The target is a leucine-rich repeat-containing N-terminal plant-type domain-containing protein from Malvales.

Target sequence: MNGEIVRALNSIFQQWDVQAVDSWNTTGDPCSGSALSQDDSVFEDPSNNPAIRCDCSFNASTVCHITRLRIEGLDKRGELPEELLDLPYLTFLKIDLNFFSGPLPAFIGNMSRLGLLSVAHNIFHGSIPQELGNLKELYLLSFGNNNFSGTLPPELGSLVKLQQM

Starting minibinder sequence: DNNFDAMIYRKDGDVHLYIKLPDGTELFYNLSKPIDETVKVGKSKVAVYREDGKVHFIITLPDGTIKAFTL

This is the structural model for those sequences.
């Protein structure tokens, strides 16, 4: 396991006061137990919360990366920390039903593999950042029940305009 | 309760909007097609329409709060 990835996950969990559950490693290498499963029903199991998924196929199956993170309905607070950038293979981030706050930061646009971003039911404010339009793999943005307003990144609607032209 | 969900997602090459109102009513819109709809559910109201090439969606919540978005 990459030490930088472990430090990033631990820092994120510390900042959000989140603890791993017994279904995956609560100490040492987080890519263990349920985190190694590629079965969506394991990742989505409500008792597996927080949940991660790892892909350990890198460098001839000797290196793991975190590809999914779900922290849902745990009443956590704080802002999105820059340590999320230290998880470069993250494709799925769901943090619904917490008290996360602040703006969605521009650095989300650098999480280039992100396909699903779900931040619904928090206390985020401001506009959805234009940099979110940089996420070419993004297929789902869930943002309801926050204090967002204003113009969404036009790239999210670019298929609407391009199909109409 | 003034809680609502909103989600923009891609399906079959189109861009969609999902809205869940405080009473649990679920609304689905295909933003890649012509759209001009207003629905009132209790004290909530949702208007989704295209104007000048942009999609607008406006959600009026039971307490009168208005959330307006342009895409």
């Amino acid at each position: 396991m990459n030490g930088e990835i472990v430090r990033a996950l631990n820092s994120i969990f510390q900042q959000w006061d989140v603890q791993a559950v017994d279904s995956w490693n609560t100490t040492g290498d987080p890519c263990s137990g349920s985190a190694l499963s590629q079965d969506d029903s394991v990742f989505e199991d409500p008792s597996n919360n927080p949940a991660i998924r790892c892909d350990c196929s890198f460098n001839a199956s000797t290196v793991c990366h975190i590809t999914r993170l779900r922290i849902e309905g745990l009443d956590k607070r704080g802002e999105l920390p820059e340590e999320l950038l230290d998880l470069p293979y993250l494709t799925f981030l769901k943090i619904d039903l917490n008290f996360f706050s602040g703006p969605l930061p521009a650095f989300i646009g650098n999480m280039s593999r992100l396909g699903l971003l779900s931040v619904a039911h928090n206390i985020f404010h401001g506009s959805i950042p234009q940099e979110l339009g940089n996420l070419k793999e993004l297929y789902l943005l869930s943002f309801g029940n926050n204090n967002f307003s204003g113009t969404l990144p036009p790239e999210l609607g670019s298929l609407v305009k391009l199909q109409q032209m | 309760d003034n809680n609502f969900d909103a989600m923009i997602y891609r399906k079959d090459g189109d861009v969609h909007l999902y809205i869940k109102l405080p009473d649990g009513t679920e609304l689905f819109y295909n933003l890649s097609k012509p759209i001009d709809e207003t629905v009132k559910v209790g004290k909530s109201k949702v208007a989704v329409y295209r104007e000048d090439g942009k999609v607008h969606f406006i959600i009026t919540l039971p307490d009168g709060t208005i959330k307006a978005f342009t895409l």

All structures here are computed, and each mutation's effect is inferred from a modelled interface rather than measured.

The first candidate makes M7->Y and K54->W in the starting design, our initial template. Binder M7, in the first strand, lies against target L140 and S142, while K54, in the sixth, grazes target K161. Is this candidate predicted to bind more tightly than the template?

Result: No; predicted binding is far weaker, and no reliable pose emerges. Either bulky ring might crowd the interface, but their effects cannot be separated.

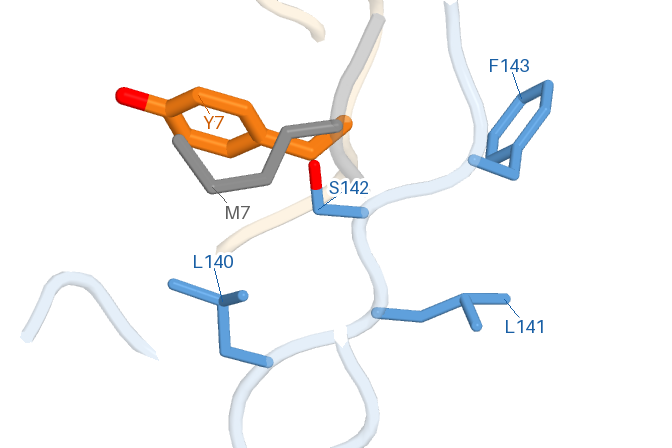
M7->Y beside target L140, L141, S142 and F143, with the old side chain gray, the new one orange and target residues blue. Dashes in these pictures mark polar contacts in a single prediction; the text goes by what most predictions agree on, which may be fewer bonds.

Binder N3, in the opening loop, rests on target N145 and hydrogen-bonds to it. Does N3->D leave predicted binding intact?

Result: Yes, essentially untouched, and the template stays. Aspartate keeps both interactions, probably because it matches asparagine in size and still accepts hydrogen bonds. A hydrogen bond from binder S32 to target Q163 disappears at no evident cost.

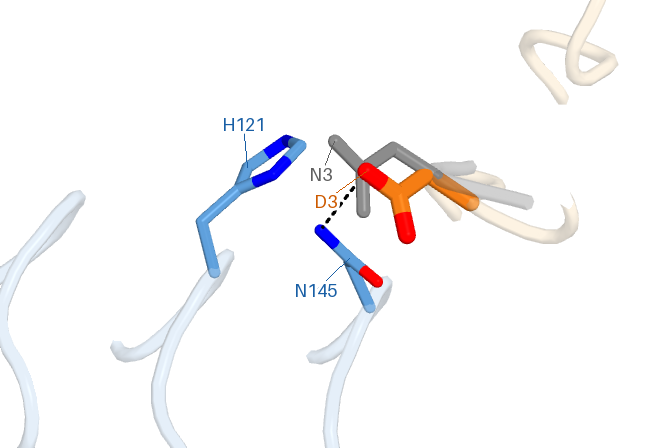
N3->D with target H121 and N145.

Binder F4, in the same loop, packs against target G144 and N145 and forms a backbone hydrogen bond with N145. K67, in the seventh strand, brushes the target's N146 to F148 loop. What do F4->D and K67->N together do to predicted binding?

Result: They weaken it sharply, and the binder cannot be placed with confidence. Trading a broad ring for a small charged group plausibly removes useful packing, though K67->N may contribute.

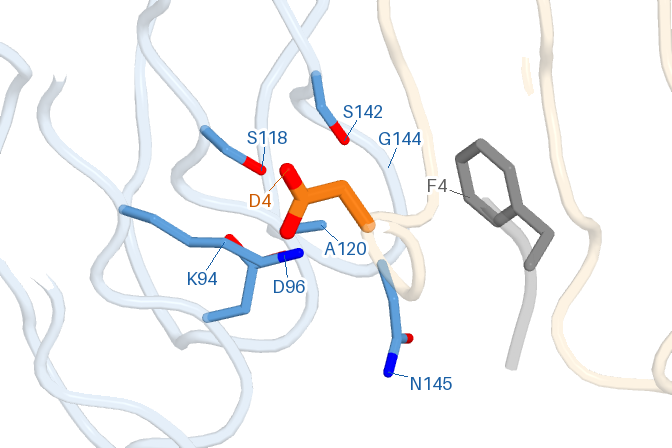
F4->D, laid onto the earlier pose, near target residues including S142, G144 and N145.

With K67->R alone replacing the lysine that skims target N146, N147 and F148, is the binder expected to hold more tightly?

Result: No, predicted binding is essentially unchanged, so lysine stays. Arginine preserves the positive charge and hydrogen-bonds to target N147, while the S32 bond to target Q163 is lost. An added hydrogen bond need not improve a design.

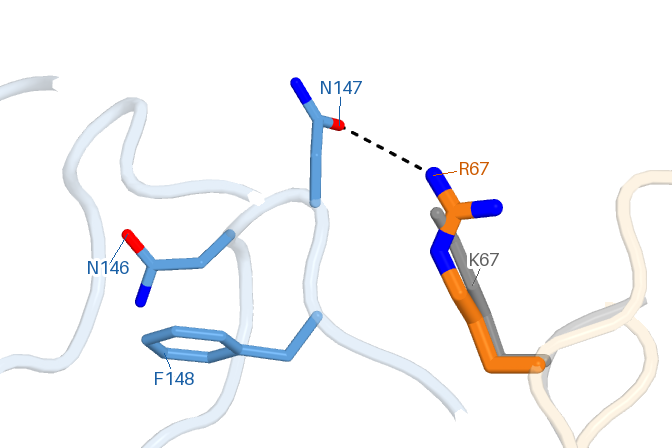
K67->R with target N146, N147 and F148.

F4->Y adds a hydroxyl to the binder ring lying on target G144 and N145. Does it leave predicted binding intact?

Result: Yes, and it improves it, making this candidate the template. Tyrosine keeps the packing and the backbone bond to N145, and the S32 bond to Q163 again drops out. The hydroxyl may suit this polar loop, but the contacts do not explain the gain.

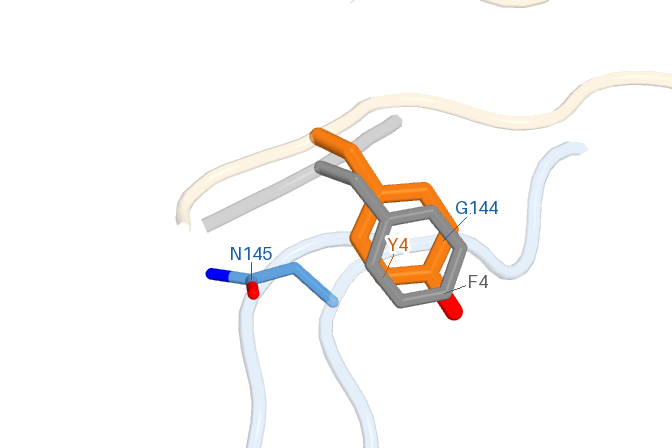
F4->Y with target G144 and N145.

Binder G13, in the loop between the first two strands, makes only glancing contact with target L159. What does G13->D do to predicted binding?

Result: Nothing notable; it holds steady, and glycine is kept. Aspartate also just grazes L159, suggesting that this peripheral spot can accommodate a charge without benefiting from it.

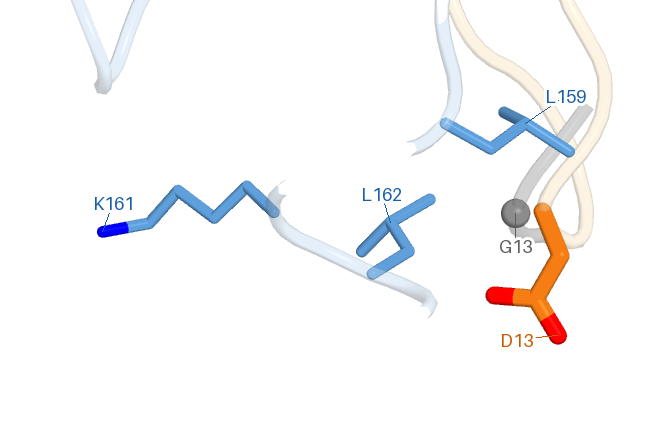
G13->D near target L159, K161 and L162.

Y4->L replaces the binder's aromatic ring on target G144 and N145 with a branched aliphatic group. Is tighter binding predicted?

Result: No; modelled binding is much weaker, with no dependable pose. Since both phenylalanine and tyrosine work here, hydrophobicity alone seems insufficient. A flat ring probably fits better over the backbone exposed at a glycine.

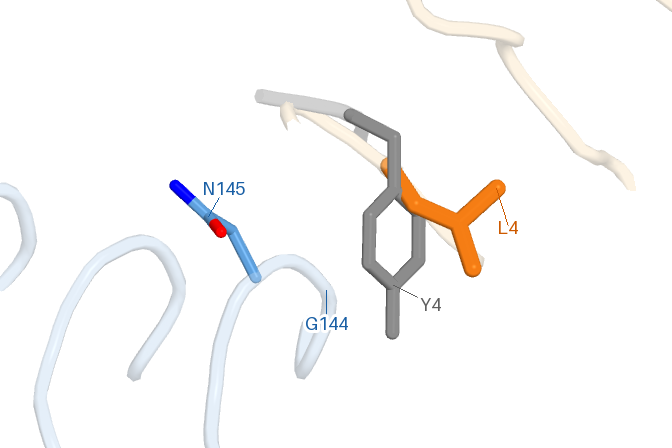
Y4->L with target G144 and N145.

The next candidate combines Y4->E, at that same G144 and N145 contact, with A6->G. Binder A6, in the first strand, touches target F143 and forms backbone hydrogen bonds with F143 and G144. Does the pair leave predicted binding intact?

Result: No, it impairs it severely, and the binder's placement becomes uncertain. Losing the ring could be enough, although glycine also removes a methyl group and may loosen the strand.

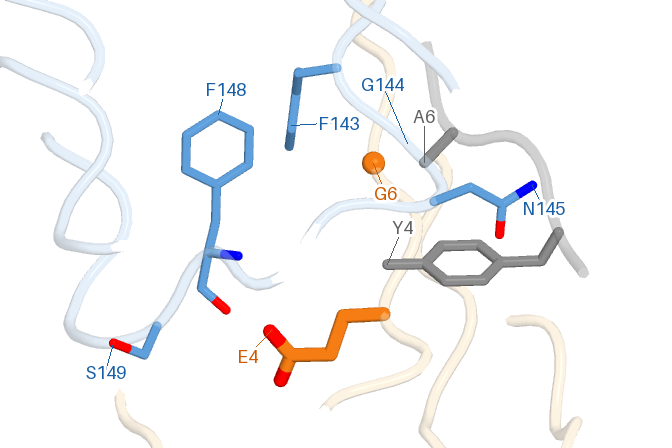
A6->G and Y4->E near target F143, G144, N145, F148 and S149.

In the template, binder R10 ends the first strand, pairing its backbone with target Y139, packing on Y139 and L156, and hydrogen-bonding to the backbone of E155 and L156. V15, in the second strand, touches target G157. What do R10->Q and V15->W do to predicted binding?

Result: They strengthen it, and both enter the template. Q10 keeps the Y139 contacts and now bonds to the backbone of target L138. W15 spreads across Y139, L156 and G157, and binder K67 gains a hydrogen bond to the target's N146 backbone. The indole plausibly fills hydrophobic space vacated by arginine, but neither mutation is tested alone.

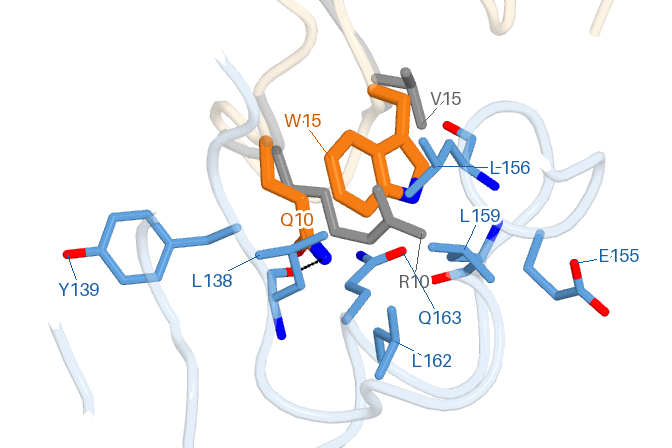
R10->Q and V15->W among target residues including L138, Y139, E155 and L156.

Binder N2, in the opening loop, lightly touches target N145, and K67 bonds to the N146 backbone. With N2->K and K67->L, is the candidate expected to bind more tightly?

Result: No; predicted binding is weaker. K2 remains peripheral, L67 only brushes target F148, and binder N3 stops packing on N145. Leucine's side chain cannot donate a hydrogen bond, which may account for part of the decline.

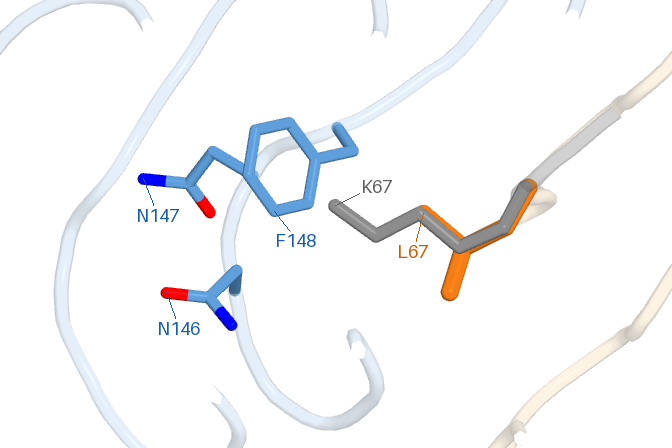
K67->L with target N146, N147 and F148.

A6->S puts a hydroxyl on the binder methyl that meets target F143, and K67->E reverses the charge of the residue bonded to the N146 backbone. Do they leave predicted binding intact?

Result: No, they impair it greatly, leaving no trustworthy pose. Serine may be too polar beside F143, and glutamate cannot take over as a donor to a backbone carbonyl. Either or both could be responsible.

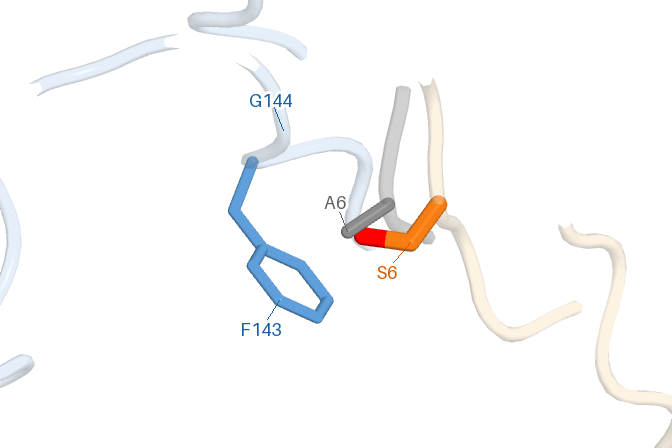
A6->S with target F143 and G144.

Binder F69, in the seventh strand, nestles against target F143, F148 and S149, close to K67 and its bond to N146. What do K67->M and F69->Y do to predicted binding?

Result: They weaken it. Y69 retains the packing and adds a hydrogen bond to the F148 backbone, but M67 merely skims N146 and F148. The lost lysine bond or the cost of burying a hydroxyl may outweigh that addition.

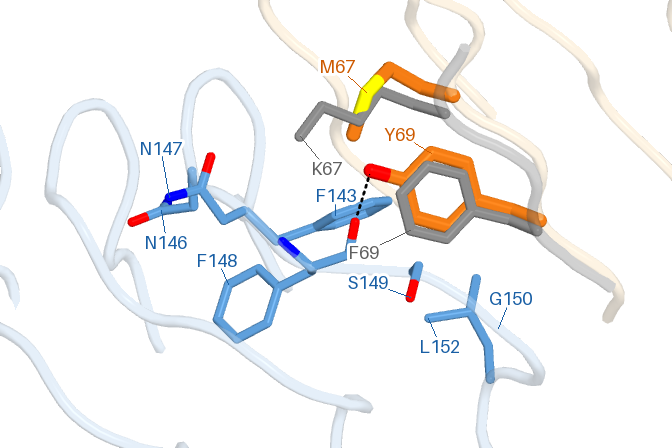
F69->Y and K67->M near target residues including F143, N146, F148 and S149.

F57->A removes a ring in the binder's sixth strand that packs against target F143 and L152. Is this candidate predicted to bind more tightly?

Result: No; predicted binding is far weaker, and the pose shifts. A57 makes no consistent target contact. Binder I8 and W15 find target L141 and L138, respectively, but W15 leaves L156, N3 stops packing on N145, and D5 loses its hydrogen bond to target H121. The ring probably fills a hydrophobic space that helps seat the whole binder.

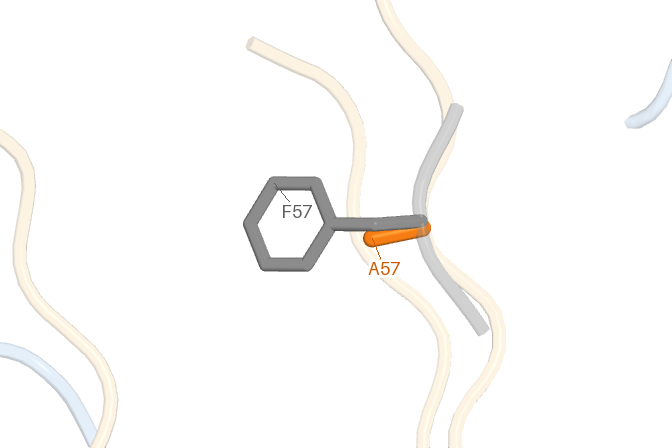
F57->A with the old binder laid onto the new pose, and no target residue close enough to be drawn.

Binder L31, in a loop, only just reaches target L156 and G157. Does L31->V leave predicted binding intact?

Result: No, it impairs it markedly. V31 grazes only G157, and the K67 bond to N146 disappears. These small changes hardly explain so large a loss; leucine may support the binder's own fold or neighbouring interface residues.

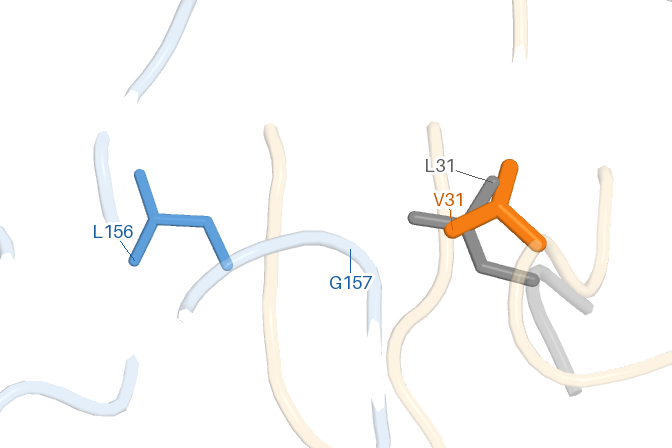
L31->V with target L156 and G157.

The binder's last residue, L71, sits against target L152 and the helix residues L156 and G157. What does L71->G do to predicted binding?

Result: It weakens it greatly. Glycine scarcely contacts L152 and G157, binder Q10 loses its bond to L138, and W15 comes off G157. Removing the side chain likely opens a gap in the hydrophobic cluster.

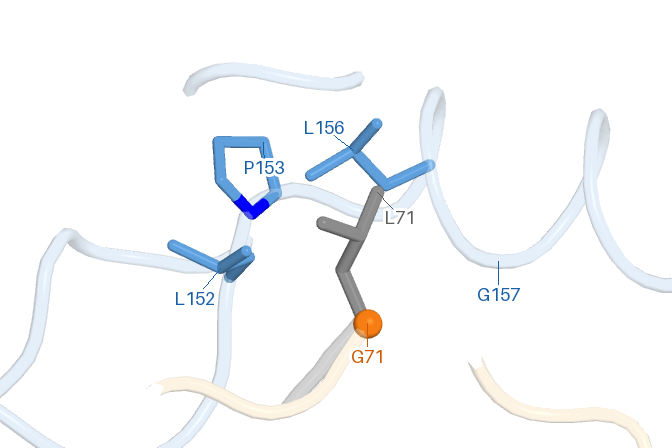
L71->G with target L152, P153, L156 and G157.

A6->I enlarges the binder residue that touches target F143 and pairs with the F143 and G144 backbone. Q10->I replaces the glutamine that packs and pairs with Y139 and bonds to the L138 backbone. Is tighter binding predicted?

Result: Yes, the candidate is predicted to bind more tightly and becomes the template. I6 packs on both F143 and G144, keeping its backbone bond only to F143. I10 gives up the L138 bond, holds Y139 and reaches target V160. Binder Y4 gains hydrogen bonds to N145 and the N146 backbone, while packing is lost between N3 and N145 and between F57 and F143. Isoleucine favors strands and adds nonpolar surface, which could help at either position.

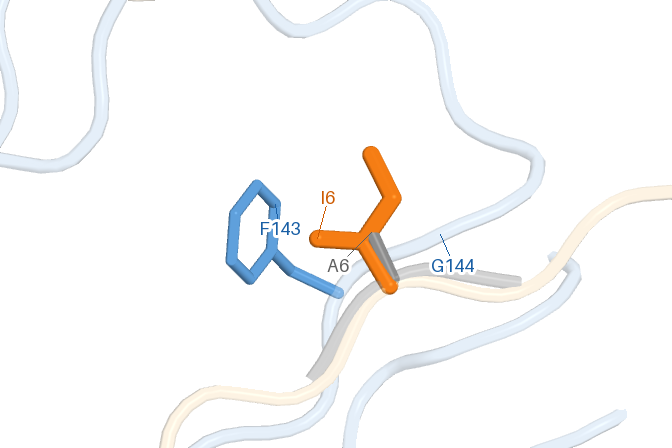
A6->I with target F143 and G144.

I6->R puts a long, charged side chain where the binder packs on target F143 and G144. Does it leave predicted binding intact?

Result: No, it impairs it drastically, and no convincing pose remains. Alanine and isoleucine both fit here, so arginine probably brings too much length or charge into a nonpolar site.

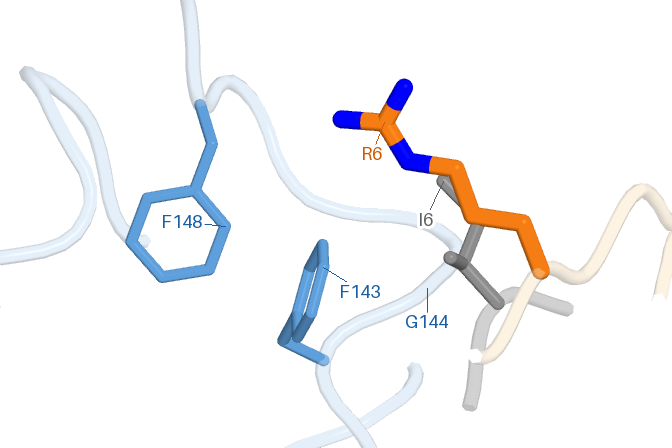
I6->R with target F143, G144 and F148.

Binder I8, in the first strand, pairs its backbone with target L141 and packs on F143. F69 contacts F143, F148 and S149. What do I8->V and F69->V do to predicted binding?

Result: They weaken it severely, and the complex can no longer be modelled confidently. Both remove bulk around F143, probably leaving it poorly covered, though their separate costs are unknown.

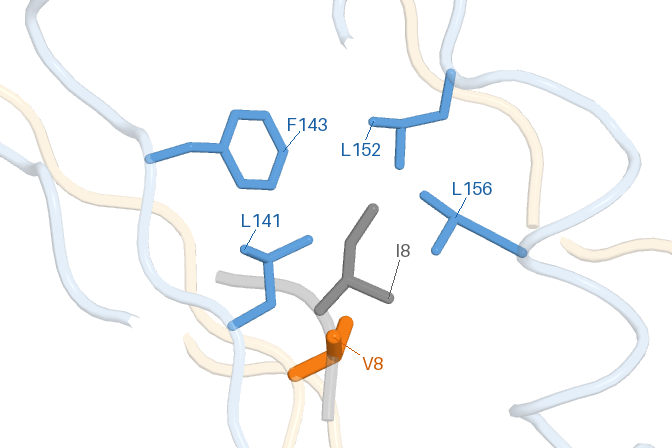
I8->V with target L141, F143, L152 and L156.

The best design overall carries F4->Y, A6->I, R10->I (by way of glutamine) and V15->W. It has a confidently modelled interface and is predicted to bind far better than the starting design.

Final sequence: DNNYDIMIYIKDGDWHLYIKLPDGTELFYNLSKPIDETVKVGKSKVAVYREDGKVHFIITLPDGTIKAFTL

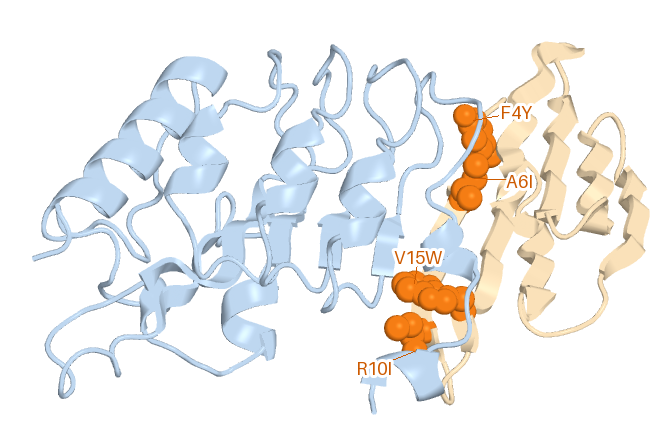
The final complex, with the target pale blue, the binder pale orange and side chains that differ from the start as orange spheres.

For this target, the predictions favor a binder that pairs with exposed backbone in two places. Binder positions 4, 6, 8 and 10 run along target N145, F143, L141 and Y139, while A68 and T70 bond to target G150 and L152.

Around that pairing, they favor well-filled hydrophobic packing. Binder position 4 needs an aromatic ring over target G144 and N145, preferably tyrosine. Isoleucines at 6 and 10 and tryptophan at 15 suit the surfaces around target F143, Y139 and L156, although each arrives with another mutation. Keep F57 and L71 against target L152, I8 and F69 around F143, and L31 despite its slight contact. At 67, lysine or arginine appears to suit the target's asparagine-rich loop, and positions 3 and 13 tolerate aspartate.

The predictions argue against losing the ring at 4, placing arginine at 6, or shrinking the side chains at 31, 57 or 71. Glycine or serine at 6, losing the positive charge at 67, smaller residues at 8 and 69, and added rings at 7 and 54 also look risky, but that evidence comes only from paired mutations.